The target was a tail assembly chaperone.

Target sequence: MATTRTSKAAAQAEDAAEEAVDEVWLKLQTENHIPPIVIKAPGHDVLTLVEPTKDQIDAWRNAKDVEAGERALFGDQFDLVHEIFDNKPVHIWENFNVMYLKHMFGTTGDDDLKG

Starting nanobody, numbered sequentially along its chain: QVQLQESGGGLVQAGGSLRLSCAASERLSDIFAAGWFRQGPGKEREFAAAIILIVGITYYADSVKGRFTISRDNDKNTVYLQMNSLKPDDTAVYYCAATKRATLGGIRNEDQYDYWGQGTQVTVSS

Co-folded model of the target and the binder:
Amino acid sequence: MATTRTSKAAAQAEDAAEEAVDEVWLKLQTENHIPPIVIKAPGHDVLTLVEPTKDQIDAWRNAKDVEAGERALFGDQFDLVHEIFDNKPVHIWENFNVMYLKHMFGTTGDDDLKG
Amino acid sequence: QVQLQESGGGLVQAGGSLRLSCAASERLSDIFAAGWFRQGPGKEREFAAAIILIVGITYYADSVKGRFTISRDNDKNTVYLQMNSLKPDDTAVYYCAATKRATLGGIRNEDQYDYWGQGTQVTVSS
């Protein structure tokens, strides 16, 4: 059963490689983690806005109009965002936009504008 | 009402540099975003650069990327446009603009901006 011993060695090498990748990947996922924004507005489903991906940020920054930018950032939550906020006083919408920006982008000093 | 005053325009040779300044009548922390638009001879006014002041995210038109840098000094209530490697096509009146309306999109659109300076002329000679 020569293949059995070779398969065992290959499985052990794959386990070791997988374990090392898992450790680096876990560190990348957890350091500087940005938790989702969770909003429970009366009469609506729970709104959950996860940290945008690099592709979503790139699309947002290149968007030519408001809707395109919002769709890039909110993804499948776009319709729920507008369901919640469109019939509210405008200051609630503006407060939400400020909170979103500060939560997702406002925590790093060295890469932000100096005050 | 935010009042904006541009300065730093003038005549410069191609390949040269200028820094435009935009002094605001309010603290920059009370302004959501500021930007620069320009209008060349016989052309429509177009977006050049912008910054979302609360988070420091910057935007540039493709025609100025890598040559222009938008920045701000909160202590002086001033937004800057550093323009390097200037070309004759950069000849325009440059307008500073600002908005207090928070938005996640539309920063490149002049309709987002409610306050405008009078403009400063930049002329780039061959």
């Amino acid at each position: 059963m020569a293949t059995t011993r070779t398969s065992k060695a290959a499985a052990q090498a794959e386990d070791a490689a997988e374990e090392a990748v898992d450790e680096v990947w876990l560190k990348l996922q957890t350091e500087n983690h940005i938790p989702p924004i969770v909003i429970k507005a009366p009469g609506h489903d729970v709104l959950t806005l996860v940290e945008p991906t690099k592709d979503q940020i790139d699309a947002w920054r290149n968007a030519k109009d408001v809707e395109a930018g919002e769709r890039a950032l909110f993804g499948d939550q776009f319709d729920l965002v507008h369901e919640i906020f469109d019939n509210k006083p405008v200051h609630i919408w503006e407060n939400f936009n400020v909170m979103y920006l500060k939560h997702m982008f406002g925590t790093t000093g060295d890469d932000d504008l100096k005050g | 009402q935010v009042q904006l005053q541009e300065s730093g325009g003038g005549l410069v040779q191609a390949g040269g540099s200028l820094r435009l300044s935009c002094a605001a009548s309010e603290r920059l922390s009370d302004i959501f975003a500021a930007g620069w638009f320009r209008q060349g001879p016989g052309k429509e006014r177009e977006f050049a650069a912008a910054i979302i002041l609360i988070v420091g995210i910057t935007y540039y038109a493709d025609s100025v990327k890598g040559r222009f840098t938008i920045s701000r000094d909160n202590d002086k209530n001033t937004v800057y446009l550093q323009m390097n490697s200037l070309k004759p096509d950069d000849t325009a009146v440059y307008y500073c603009a600002a908005t207090k309306r928070a938005t996640l999109g539309g920063i490149r659109n002049e309709d987002q901006y409610d306050y405008w300076g009078q403009g400063t002329q930049v002329t780039v000679s061959s």

All structures and effects on binding were computational predictions, not measurements.

## Step 1

The binding call for mutating the nanobody's alanine 34 to valine, isoleucine 57 to leucine, glycine 106 to serine and isoleucine 107 to leucine was essentially no predicted change, so the starting design remained the baseline. In CDR2, Leu57 still packed against target Trp60 and Phe105 but lost Arg61. In CDR3, Ser106 met target Asp65, where glycine had brushed Val66. Positions 34 and 107 made no stable contact.

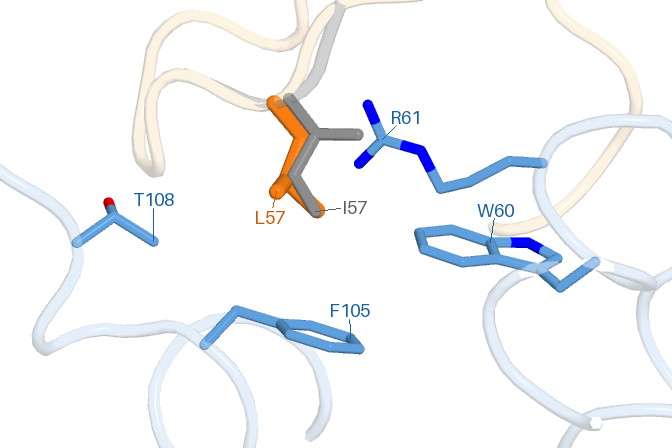
Isoleucine 57 to leucine near target Trp60, Arg61 and Phe105, with the old side chain gray, the new one orange and target residues blue. Here and below, any dashes link polar atoms that lie close in one sampled model; the text follows the consensus of the predictions, so the two can differ.

## Step 2

With aspartate 30 to serine and threonine 58 to isoleucine, predicted affinity rose, and this became the baseline. Position 30, in CDR1, had no lasting contact, and position 58 kept its backbone hydrogen bond to target Arg61. Binder Ala102 gained a backbone hydrogen bond to target Asn97, while binder Val55 and Ile57 lost target Phe105 and Arg61, respectively. Any benefit was probably indirect.

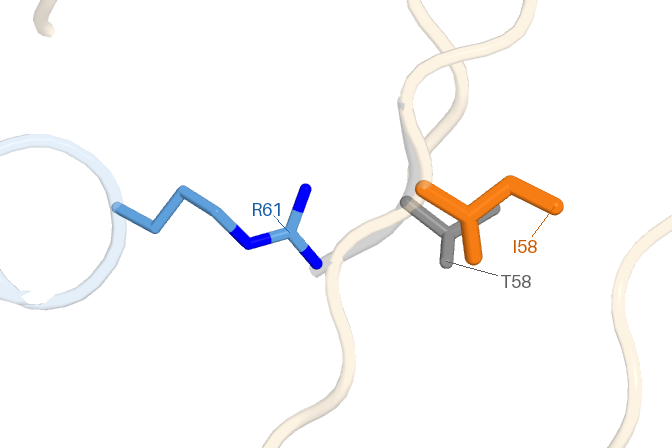
Threonine 58 to isoleucine beside target Arg61.

## Step 3

Under isoleucine 57 to valine, tyrosine 59 to threonine, leucine 104 to serine and glycine 106 to glutamate, modelled affinity dropped sharply. No reliable pose emerged. Leu104 in CDR3 had packed against target Leu73, Phe74, Asn97, Tyr100 and Leu101, with a backbone hydrogen bond to Trp60. Small, polar serine would fill this largely hydrophobic pocket poorly, though the other mutations could have contributed.

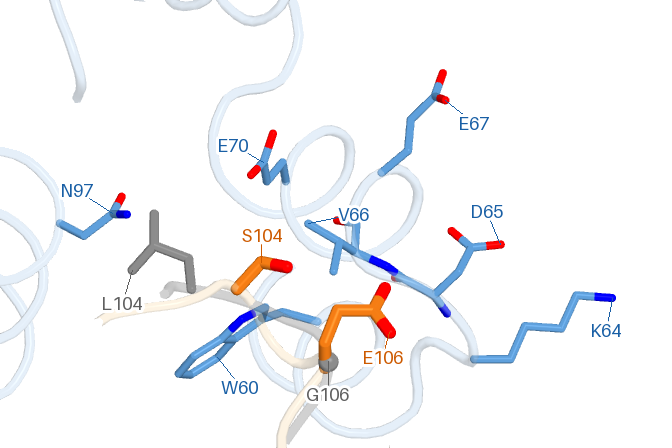
Leucine 104 to serine and glycine 106 to glutamate, overlaid on the earlier pose near target Trp60, Asp65, Val66 and Asn97.

## Step 4

Next came serine 29 to arginine, leucine 53 to valine, leucine 104 to tyrosine and glycine 105 to aspartate. The predicted call was greatly reduced binding, with no dependable placement. Tyrosine may have been too large for leucine's pocket, and aspartate put a charge where glycine had skimmed target Trp60 and Val66. Binder Ser29's contact with target Lys114 was also at stake.

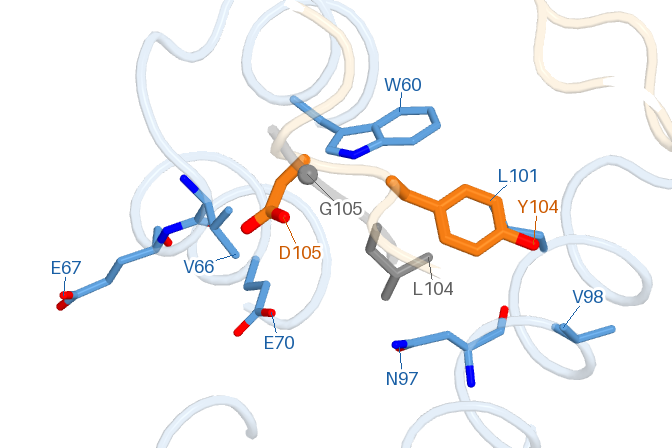
Leucine 104 to tyrosine and glycine 105 to aspartate, overlaid on the earlier pose near target Trp60, Val66, Asn97 and Leu101.

## Step 5

Alanine 102 to serine with threonine 103 to tyrosine produced looser predicted binding than the baseline. Ser102 hydrogen-bonded to the backbone of target Glu94, and Tyr103 packed against target Trp93 and Glu94. However, the pose shifted, and binder Ile54 and Val55 lost target Val98 and Lys102, respectively. The new CDR3 contacts apparently did not repay that rearrangement.

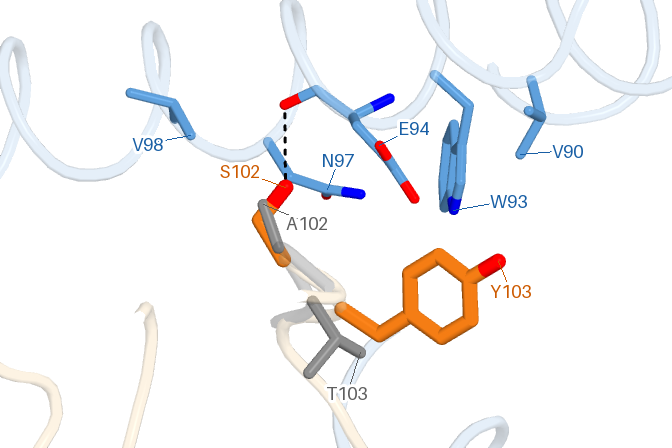
Alanine 102 to serine and threonine 103 to tyrosine near target Trp93, Glu94 and Asn97.

## Step 6

The computed call for isoleucine 57 to lysine and glycine 106 to leucine was a large loss. The complex could not be placed with confidence. Lysine brought a charge to a position that had lain against target Trp60 and Phe105, while leucine may have crowded the loop near target Val66.

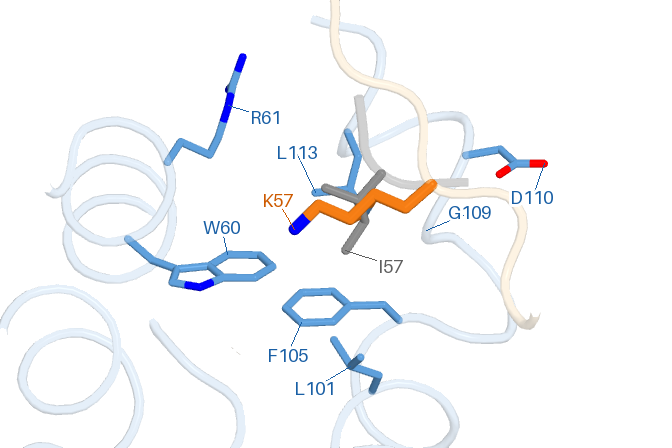
Isoleucine 57 to lysine near target Trp60, Arg61 and Phe105.

## Step 7

For arginine 27 to tyrosine, serine 29 to aspartate, isoleucine 57 to tryptophan and tyrosine 59 to leucine, predicted affinity fell steeply. The pose became uncertain. Tryptophan may have overfilled the space by target Trp60 and Phe105, and leucine removed the ring that had rested on target Arg61. The two CDR1 mutations could not be cleared of blame.

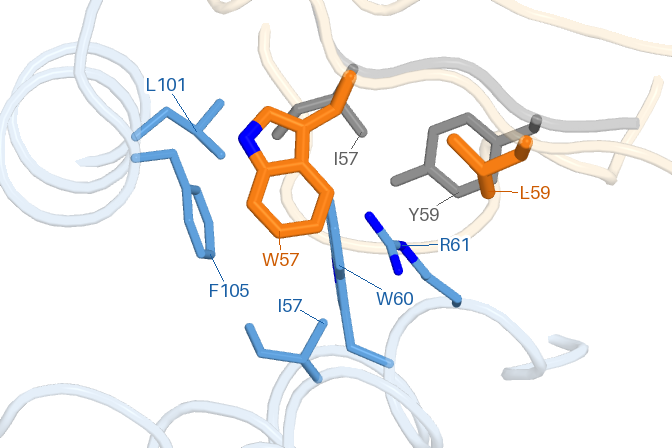
Isoleucine 57 to tryptophan and tyrosine 59 to leucine near target Trp60, Arg61 and Phe105.

## Step 8

Under alanine 102 to asparagine and glycine 105 to leucine, modelled affinity moved far downward, and no convincing pose remained. Both mutations enlarged small residues close to binder Leu104. Ala102 had sat against target Glu94 and Gly105 had grazed target Trp60 and Val66, perhaps leaving little spare room.

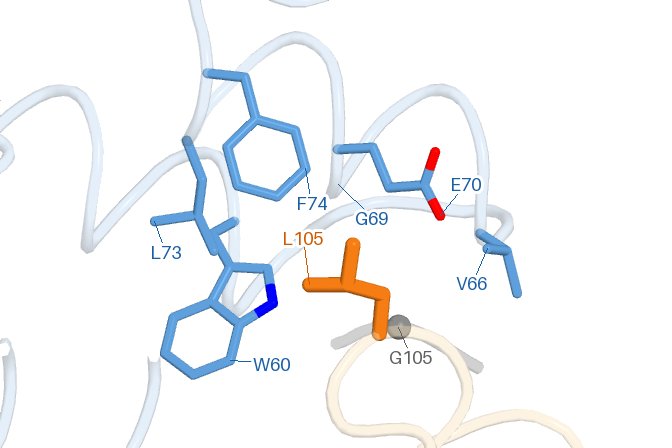
Glycine 105 to leucine near target Trp60, Val66, Leu73 and Phe74.

## Step 9

This step combined isoleucine 58 back to threonine with glutamine 112 to glutamate, and was predicted to reduce binding. The backbone hydrogen bond to target Arg61 survived, and position 112 stayed out of steady contact. Binder Val55 traded target Lys102 for Phe105, and binder Ile57 regained Arg61. These contacts did not explain the loss.

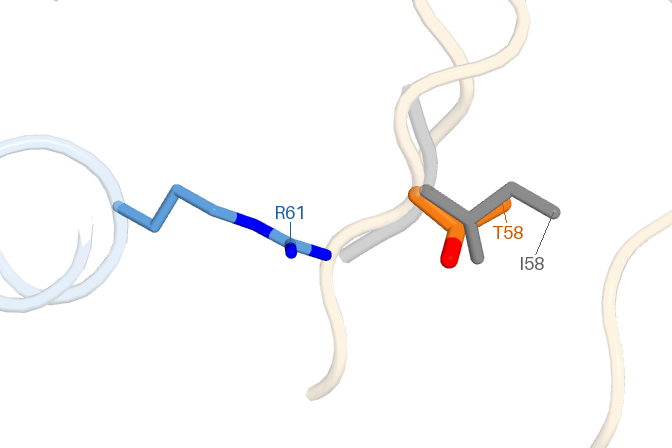
Isoleucine 58 to threonine beside target Arg61.

## Step 10

Valine 55 to histidine with isoleucine 57 to tyrosine produced much looser predicted binding. No trustworthy pose was found. Val55 had packed on target Leu101 and Lys102, and Ile57 on target Trp60 and Phe105. Two bulkier, more polar rings probably suited this surface less well than compact aliphatic groups.

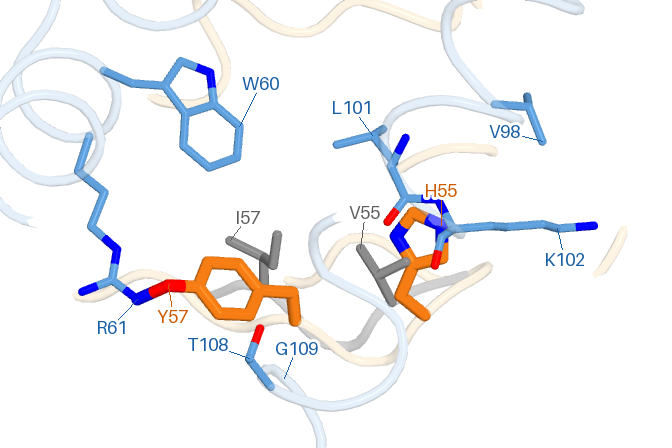
Valine 55 to histidine and isoleucine 57 to tyrosine near target Trp60, Leu101 and Lys102.

## Step 11

The binding call for phenylalanine 32 to glycine and arginine 101 to histidine was a large predicted loss. His101 gained a hydrogen bond to target Glu94, which arginine had only brushed. But Gly32 gave up CDR1's packing on target Leu101, and binder Ala102 lost target Glu94 and Asn97. The new polar contact seemingly could not compensate.

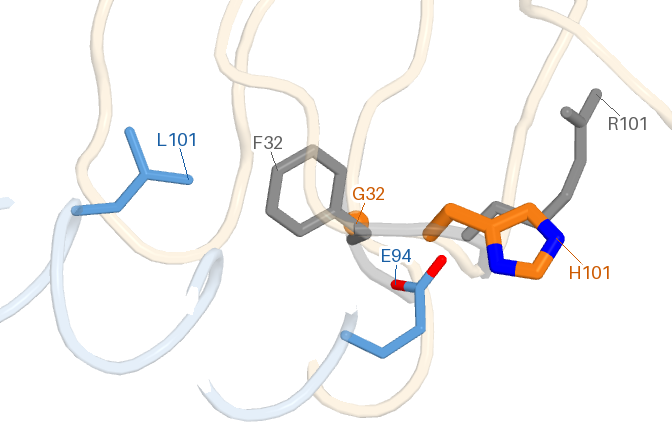
Arginine 101 to histidine and phenylalanine 32 to glycine near target Glu94 and Leu101.

## Step 12

With serine 29 to lysine, isoleucine 57 to valine, isoleucine 58 to threonine and isoleucine 107 to arginine, predicted affinity rose, giving a new baseline. The pose shifted. Val57 packed on target Trp60 and Arg61, binder Ile52 gained target Trp60 and Leu101, and binder Val55 gained target Phe105. Thr58 kept the backbone hydrogen bond, while Lys29 and Arg107 had no stable partners. The smaller valine may have let CDR2 settle closer, but no mutation was isolated.

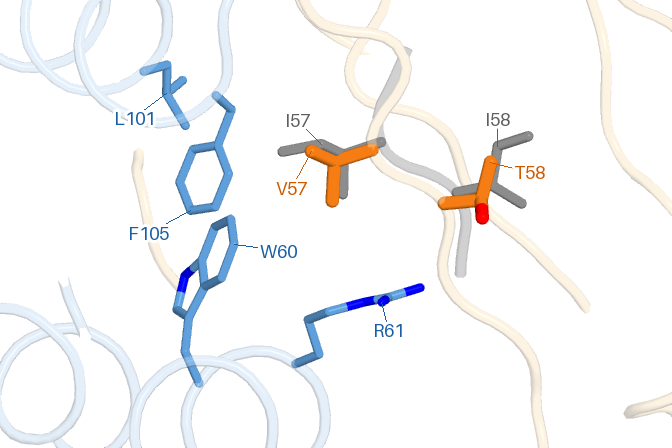
Isoleucine 57 to valine and isoleucine 58 to threonine near target Trp60, Arg61, Leu101 and Phe105.

## Step 13

Under isoleucine 54 to proline and tyrosine 59 to phenylalanine, modelled affinity moved upward, and both mutations entered the baseline. Phe59 packed on target Trp60 as well as Arg61, and binder Gln112 reached target Val66. Pro54 only grazed target Lys102, giving up isoleucine's packing on Val98, Leu101 and Lys102. Better ring packing or a stiffer CDR2 may have outweighed that cost.

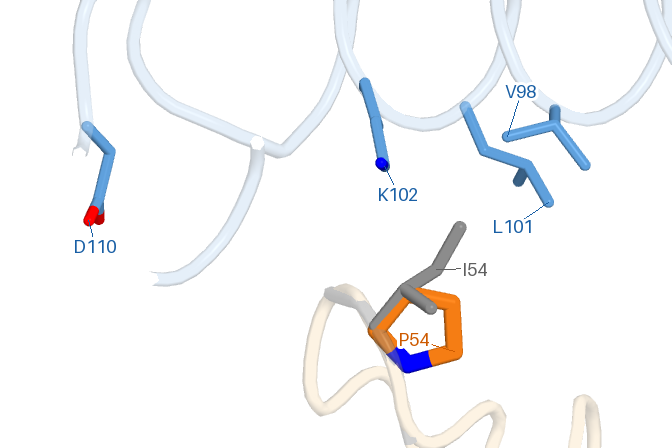
Isoleucine 54 to proline near target Val98, Leu101 and Lys102.

## Step 14

Valine 57 to aspartate was paired with glycine 105 to tyrosine. The predicted call was severely reduced binding, without a credible pose. Aspartate placed a charge where valine had been lying against target Trp60 and Phe105, and tyrosine added bulk near target Val66. Either could have been responsible.

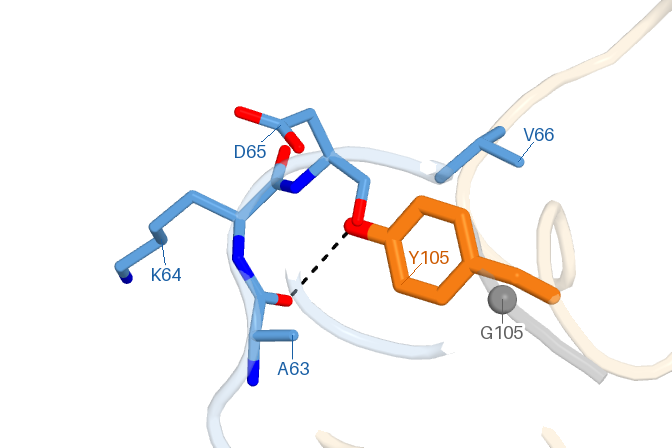
Glycine 105 to tyrosine near target Lys64, Asp65 and Val66.

## Step 15

Isoleucine 52 to threonine with phenylalanine 59 to isoleucine produced far looser predicted binding. Both positions lost target Trp60. Thr52 kept only a glancing contact with target Leu101, while Ile59 retained target Arg61. Uncovering the tryptophan was the likely cost.

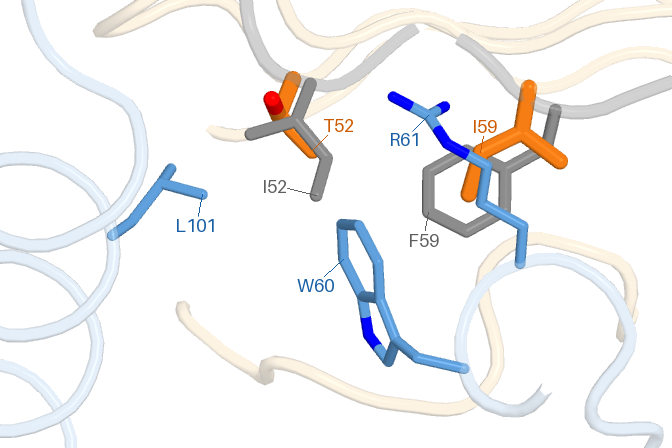
Phenylalanine 59 to isoleucine and isoleucine 52 to threonine near target Trp60, Arg61 and Leu101.

## Final design

The best design came from step 13, with a confidently modelled interface and far better predicted binding than the start. It carried Lys29, Ser30, Pro54, Val57, Phe59 and Arg107.

Final sequence: QVQLQESGGGLVQAGGSLRLSCAASERLKSIFAAGWFRQGPGKEREFAAAIILPVGVTFYADSVKGRFTISRDNDKNTVYLQMNSLKPDDTAVYYCAATKRATLGGRRNEDQYDYWGQGTQVTVSS

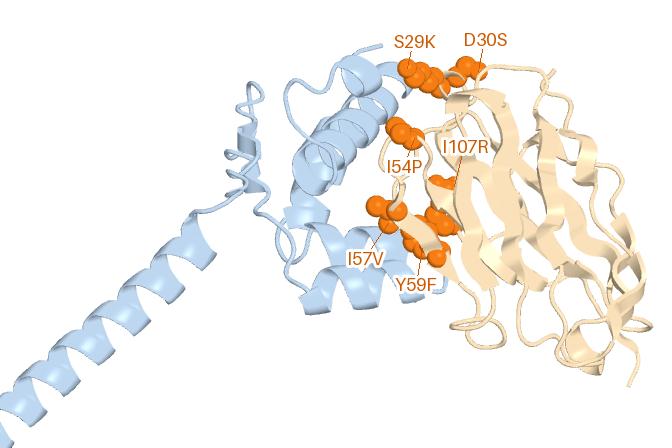
The final complex, with the target pale blue, the binder pale orange and side chains that differ from the start as orange spheres.

The predictions favored hydrophobic coverage of the target's helical surface around Trp60, Leu101 and Phe105. On the binder, that meant aliphatic Ile52, Val55 and Val57, aromatic rings at 32 and 59, and Leu104 in the pocket by target Leu73, Phe74 and Tyr100, with small residues at 102, 105 and 106. Hydrogen bonds completed the interface: binder Thr58 to target Arg61, Ala102 to Asn97, Leu104 to Trp60, Arg108 to Arg61 and Asn62, and Asn109 to Lys64.

Although mutations were always tested in combination, the predictions argued against charged or aromatic residues at binder position 57, removing the rings at 32 or 59, a polar residue at 52, replacing Leu104 or Gly105, and bulk at 106.